Scientist: How does a binder grip exposed strands and loops where hydrophobic side chains lie among polar and charged ones? The target is a glyoxalase/bleomycin resistance protein/dioxygenase from Pseudomonadota, and the binder is a nanobody, numbered sequentially.

Target: MAVQLNHTIVWSSDQTMSARFLAEILGRPAPTRFGHFDVVELDNGVSLDFADAKGSIHPQHYAFLISDADFDAVLSRIRERGLEYWADPMRHRPGEINHNNGGRGVYFPDPDGHFLEVITRPYGSSAAEPVASG

Starting nanobody: QVQLQESGGGLVQAGGSLRLSCAASGTTVRINGIGWYRQAPGKEREFVAAIILEGELSYADSVKGRFTISRDNAKNTVYLQMNSLKPEDTAVYYCAVLRDNPETGARRFYWGQGTQVTVSS

Structure prediction before any mutation:
Amino acid sequence: MAVQLNHTIVWSSDQTMSARFLAEILGRPAPTRFGHFDVVELDNGVSLDFADAKGSIHPQHYAFLISDADFDAVLSRIRERGLEYWADPMRHRPGEINHNNGGRGVYFPDPDGHFLEVITRPYGSSAAEPVASG
Amino acid sequence: QVQLQESGGGLVQAGGSLRLSCAASGTTVRINGIGWYRQAPGKEREFVAAIILEGELSYADSVKGRFTISRDNAKNTVYLQMNSLKPEDTAVYYCAVLRDNPETGARRFYWGQGTQVTVSS
Repeated sequence: MAVQLNHTIVWSSDQTMSARFLAEILGRPAPTRFGHFDVVELDNGVSLDFADAKGSIHPQHYAFLISDADFDAVLSRIRERGLEYWADPMRHRPGEINHNNGGRGVYFPDPDGHFLEVITRPYGSSAAEPVASG
Repeated sequence: QVQLQESGGGLVQAGGSLRLSCAASGTTVRINGIGWYRQAPGKEREFVAAIILEGELSYADSVKGRFTISRDNAKNTVYLQMNSLKPEDTAVYYCAVLRDNPETGARRFYWGQGTQVTVSS
């Protein structure tokens, strides 16, 4: 059996708000409470399990591969919420998106400073290459 | 294949009681835990109660003291005893489990079909 990420915890100051934020930005179904977590399901069978932290939250980076068709809707929801966003991980290009890897990408924060990214093509791709078949 | 089947819904007067059942196959309620959820017309589905790891119980604030979740491991069934019912408890009630698809490994919720609970004033 291959090694696969099955789930991970996302620490938050308000797990209900943070899980809803991510689900709404990505266009996912509303989070479902299970045990101590608010759960956001991803299309590749991984879940993000949001939980309230009791102490400080160390920002993590989460990158999501989305379709090109979905990118406009995601970017629109980022803009509607008045979030800062950047073309790059060093935050040198505010209010811009990038066209790396033959697609589009953008970085933005979650409510607790986790650094989120959406991309439309895998790293190392080019516009001339077909999307990898699954 | 994971399947969940709710039963026990119906029409009841305010102040009355109902017991819902969630019969499971393809998953074990002792190990995986089962949650109850409800959805009223025009509202998002909301958490009601769960019995989770090592029998830990969790309830939404709106039902604490009125609803009791329990399980019968021999029958592979989880129950929701609903007492002192109010009109605002009117909803379709679902049970669900979060677990891996045994064929693909994908982690997902498996939902029952739902059972209607209607509480008249």

Colleague: Every structure and outcome here is a computed prediction, with no lab measurement behind it. The nanobody's CDR3 loop lies against the target's strands, CDR2 meets a neighboring loop, and framework residues add contacts.

Scientist: In CDR3, Asp100 hydrogen-bonds to target Asn6. Is predicted binding better after Asp100 to Leu?

Colleague: No, worse, so the start remains the working design. No reliable pose emerges. Leucine's side chain cannot hydrogen-bond, which probably matters beside that amide.

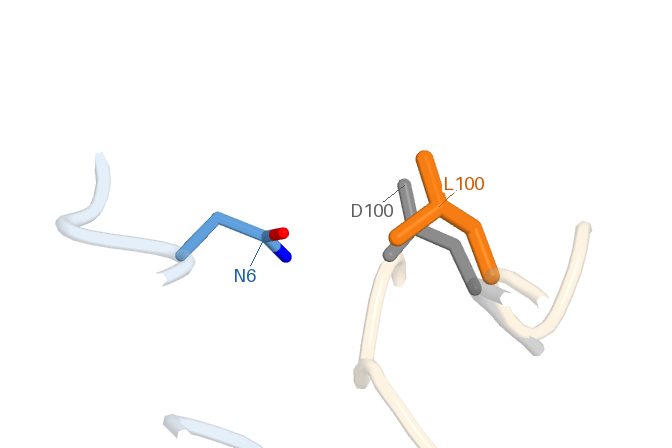
Asp100 to Leu near target Asn6, with the old side chain gray, the new one orange and target residues blue. Each close-up shows one of several predicted models, with close polar atoms joined by dashes; a bond that most other predictions lack is treated as absent in the text.

Scientist: Ile52 in CDR2 rests against target Gly35. Would Ile52 to Leu bind better or worse?

Colleague: Better, by prediction, and we keep it. Leu52 only grazes Gly35, so the contacts don't explain the gain.

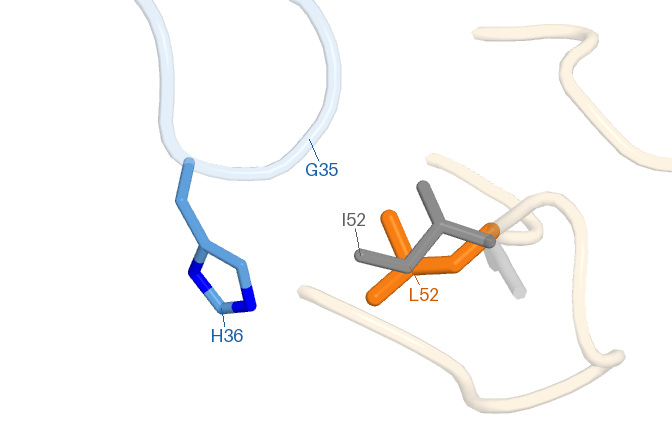
Ile52 to Leu, with target Gly35 and His36.

Scientist: In CDR3, Leu98 touches target Phe34. Phe109 covers target Thr32, Phe34, Val39 and Glu41, and its backbone hydrogen-bonds to Glu41. Is Leu98 to Phe with Phe109 to His stronger or weaker?

Colleague: Much weaker in the model, with no trustworthy pose. Crowding at 98 or a more polar ring at 109 could spoil this largely hydrophobic patch.

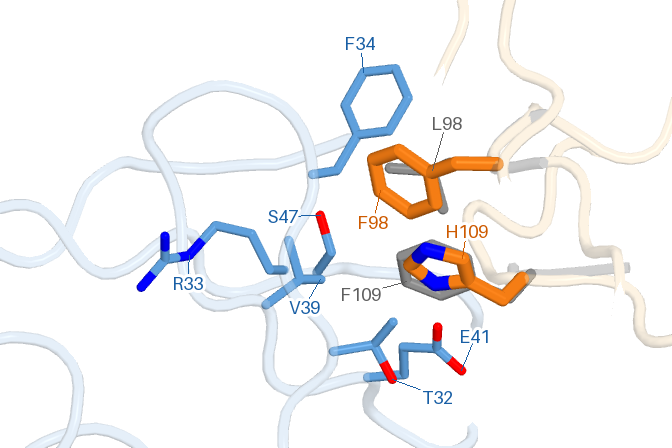
Leu98 to Phe and Phe109 to His, with target Thr32, Arg33, Phe34, Val39, Glu41 and Ser47.

Scientist: Leu52 skims target Gly35, and Leu53 leans on target Phe34. Is Leu52 to Tyr with Leu53 to Val bad news?

Colleague: Yes, predicted binding falls. Tyr52 packs against Gly35 and hydrogen-bonds to its backbone, but Val53 has no lasting contact, and binder Gly105 loses its backbone bond to target Asn6. Those losses may outweigh the new bond.

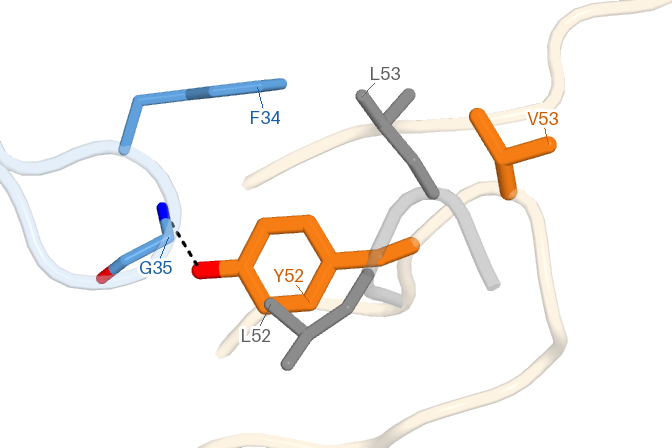
Leu52 to Tyr and Leu53 to Val, with target Phe34 and Gly35.

Scientist: Binder Ile34 in CDR1 has no steady contact, while Asp100 bonds to target Asn6. If the working design acquires Ile34 to Ala and Asp100 to Thr, which way does binding move?

Colleague: Upward, the model predicts, and both carry forward. Thr100 keeps the Asn6 bond, and Ala34 brushes target Phe34. Leu52 now packs against target Phe34 and Gly35, and binder Glu56 hydrogen-bonds to target His36. Threonine preserves the polar function that leucine lacks, though neither mutation can be credited alone.

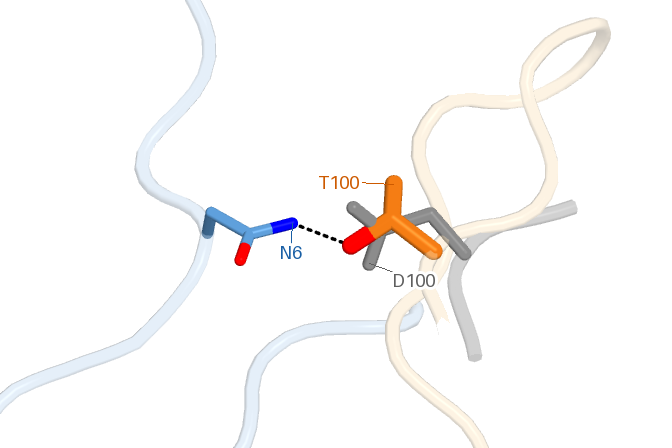
Asp100 to Thr, with target Asn6.

Scientist: So Leu52 lies on target Phe34 and Gly35, while its CDR2 neighbor Glu54 has no stable contact. Is binding better after Leu52 to Phe and Glu54 to Gly?

Colleague: No, it's predicted to be worse. Phe52 touches the same two residues, and Gly54 finds no partner. The contacts give no reason, though glycine might loosen the loop.

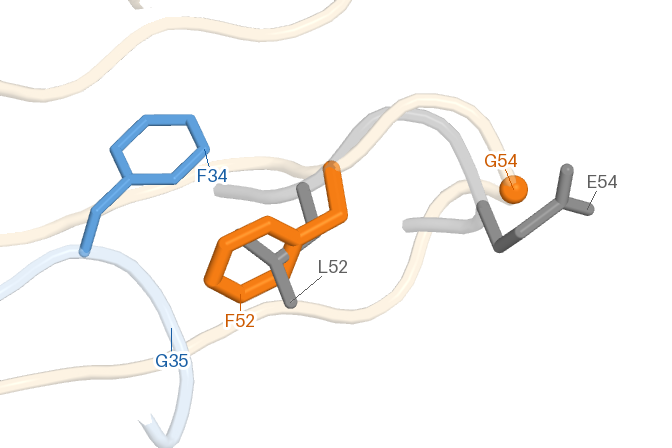
Leu52 to Phe and Glu54 to Gly, with target Phe34 and Gly35.

Scientist: Both Leu52 and Phe109 touch target Phe34. Would Leu52 to Tyr with Phe109 to Ile bind better or worse?

Colleague: Far worse than the working design, by prediction. Tyr52 holds Gly35, and Ile109 retains Thr32, Val39 and Glu41, backbone bond included. Neither reaches Phe34, which suggests that covering this target ring matters.

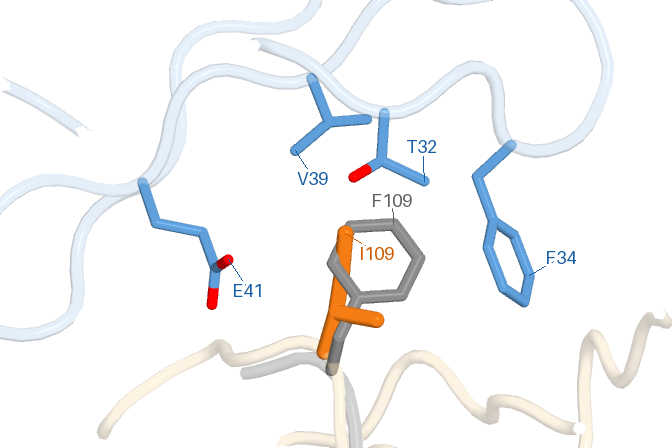
Phe109 to Ile, with target Thr32, Phe34, Val39 and Glu41.

Scientist: Binder Asn32 in CDR1 makes no consistent contact. Is Asn32 to Glu stronger or weaker?

Colleague: Stronger in the model, and it joins the working design. Glu32 just reaches target Asn6 and Phe34, too faint a contact to explain the gain.

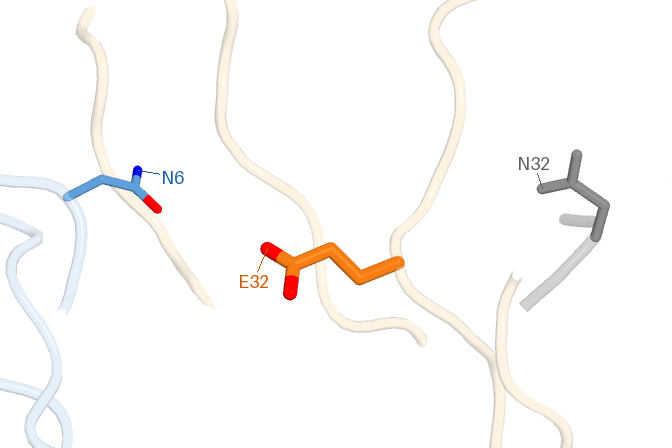
Asn32 to Glu near target Asn6, with the old binder laid onto the new pose.

Scientist: Leu52 sits on target Phe34. Arg107 in CDR3 packs against target Asn6 and His7, pairs backbones with Gly45, hydrogen-bonds to Ser47 and forms a salt bridge with Asp49. Is Leu52 to Val with Arg107 to Ile bad news?

Colleague: Very bad news for predicted binding, and the pose is uncertain. Isoleucine cannot supply arginine's charge or side-chain hydrogen bonds, although the shorter Val52 may contribute too.

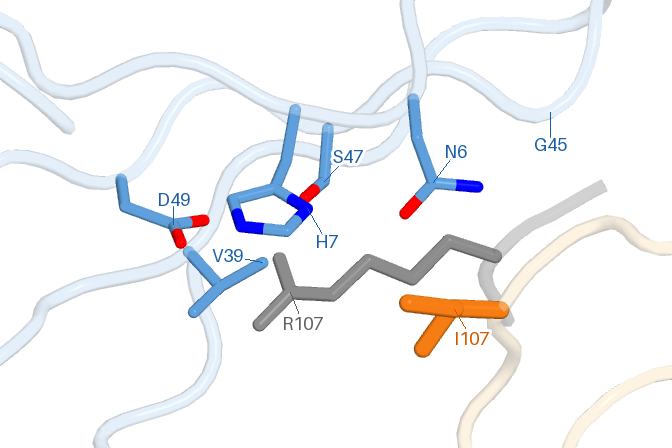
Arg107 to Ile, with target Asn6, His7, Val39, Gly45, Ser47 and Asp49.

Scientist: Arg107 has that polar network, and Phe109 covers the patch around target Phe34. With Arg107 to Lys and Phe109 to Tyr, which way does binding move?

Colleague: Sharply downward, the model says, again without a dependable pose. Lysine keeps the charge but lacks arginine's broad, flat hydrogen-bonding group, while tyrosine adds a hydroxyl that may not fit. Either could be responsible.

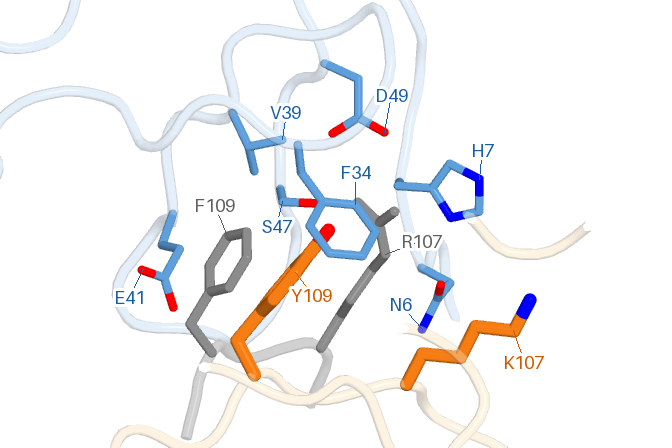
Arg107 to Lys and Phe109 to Tyr, laid onto the earlier design's pose, with target Asn6, His7, Phe34, Val39, Glu41, Ser47 and Asp49.

Scientist: Thr104 in CDR3 makes a backbone hydrogen bond to target Gln4. Is binding better after Thr104 to Phe?

Colleague: No, the prediction is worse. The bond disappears and Phe104 hardly meets Gln4. The ring may shift the loop without finding a surface to cover.

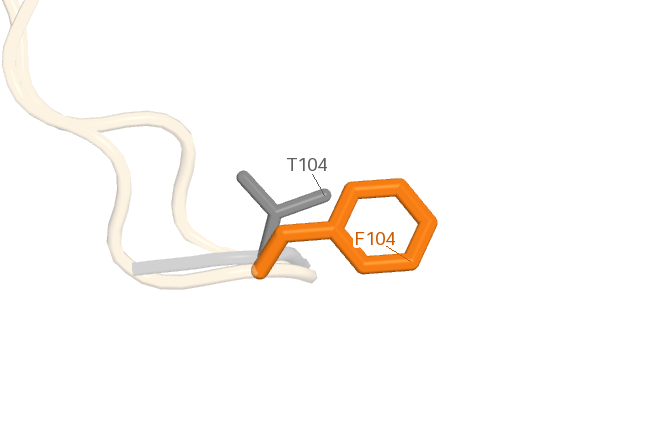
Thr104 to Phe, with no target residue close enough to be drawn.

Scientist: Arg107 lies along target Asn6 and His7 and bonds to Ser47 and Asp49. Would Arg107 to Phe alone bind better or worse?

Colleague: Far worse in the model, which cannot place it confidently. This trial isolates the position, and suggests that a large, flat side chain is insufficient without the polar chemistry.

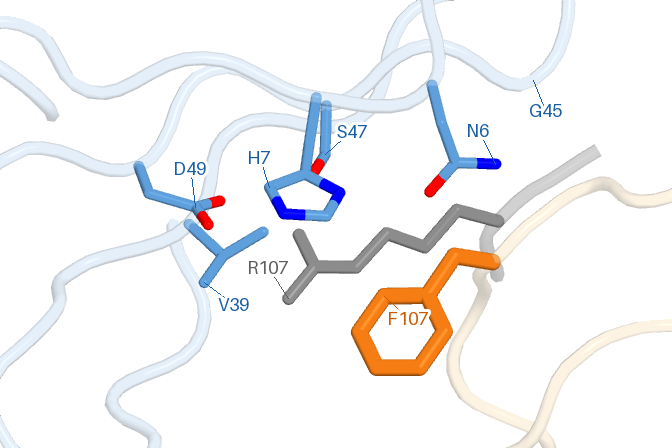
Arg107 to Phe, with target Asn6, His7, Val39, Gly45, Ser47 and Asp49.

Scientist: From that same arginine, with its salt bridge to target Asp49, is Arg107 to Thr stronger or weaker?

Colleague: Much weaker, as predicted binding goes. Thr107 hydrogen-bonds to target Asn6, but arginine's network is gone, as are the bonds from binder Glu56 to His36 and binder Thr100 to Asn6. Polarity apparently needs reach and charge here.

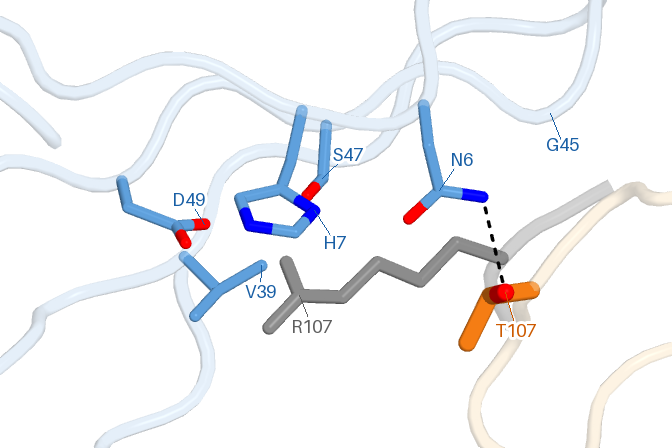
Arg107 to Thr, with target Asn6, His7, Val39, Gly45, Ser47 and Asp49.

Scientist: Glu32 grazes target Asn6 and Phe34, and the backbone of Gly105 in CDR3 bonds to Asn6. Is Glu32 to Arg with Gly105 to Leu bad news?

Colleague: Yes, expected binding drops. Arg32 has no steady partner, and Leu105 trades the Asn6 bond for contact with target Met1. The loop may need glycine's backbone freedom, but the charge reversal could also hurt.

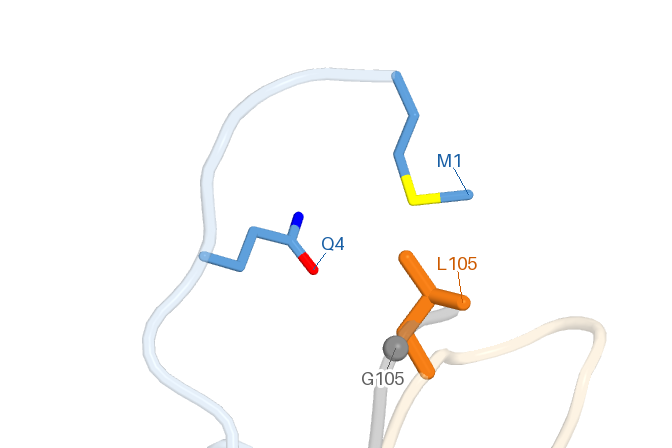
Gly105 to Leu, with target Met1 and Gln4.

Scientist: Ser58 in CDR2 lightly touches target Gly35. Which way does Ser58 to Val move binding?

Colleague: Probably nowhere: the prediction stays about flat, so serine remains. Val58 packs against target Gly35 and His36, but that extra contact seems to buy nothing.

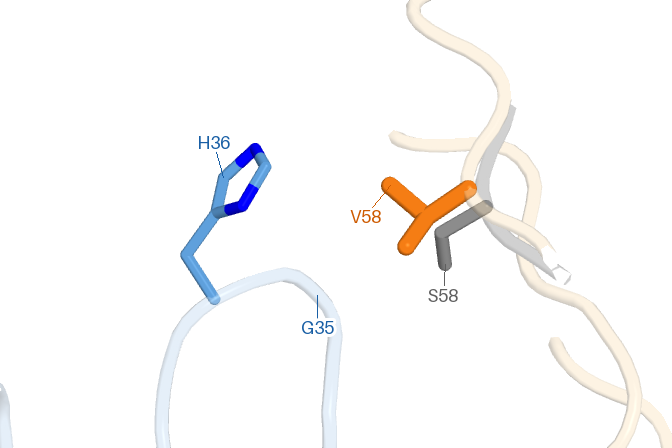
Ser58 to Val, with target Gly35 and His36.

Scientist: Binder Gly33 in CDR1 is just within reach of target Phe34. Is binding better after Gly33 to Tyr?

Colleague: No, it's modelled as worse. Tyr33 does pack against Phe34, so the cost may come from crowding its neighbors or straining a backbone suited to glycine.

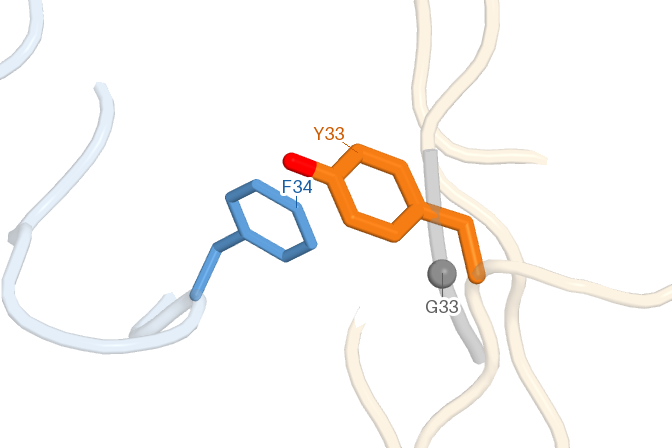
Gly33 to Tyr, with target Phe34.

Scientist: Which design comes out best overall?

Colleague: The one carrying Asn32 to Glu, Ile34 to Ala, Ile52 to Leu and Asp100 to Thr. It is predicted to bind far better than the start, with moderate confidence in its interface.

Final nanobody: QVQLQESGGGLVQAGGSLRLSCAASGTTVRIEGAGWYRQAPGKEREFVAAILLEGELSYADSVKGRFTISRDNAKNTVYLQMNSLKPEDTAVYYCAVLRTNPETGARRFYWGQGTQVTVSS

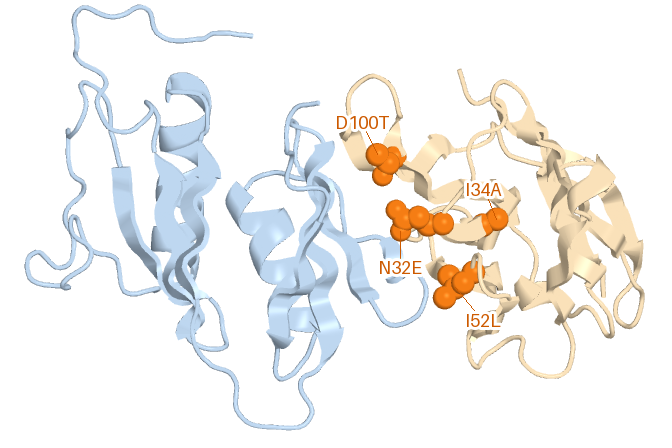
The whole final complex, with the target pale blue, the binder pale orange and side chains that differ from the start as orange spheres.

Scientist: What does this target want from a binder?

Colleague: The predictions favor arginine at 107, reaching target Ser47 and Asp49, and hydrophobic cover for target Phe34 from Leu52, Leu98 and Phe109, though 98 and 109 change only in paired mutations. Along the target's Gln4 and Asn6, they favor a small hydrogen-bonding side chain at 100 and the backbone bonds of Thr104 and Gly105. In CDR1 they favor Glu32, Gly33 and, less certainly, Ala34.

Several modelled contacts go untested: binder Glu56 with target His36, and framework Tyr37, Phe47, Trp111 and Glu44 with target Thr32, Arg33 and Arg20.

The predictions argue against replacing Arg107, uncovering Phe34, or putting bulky side chains at binder positions 33, 100, 104 and perhaps 105. Added contact alone does not ensure better predicted binding.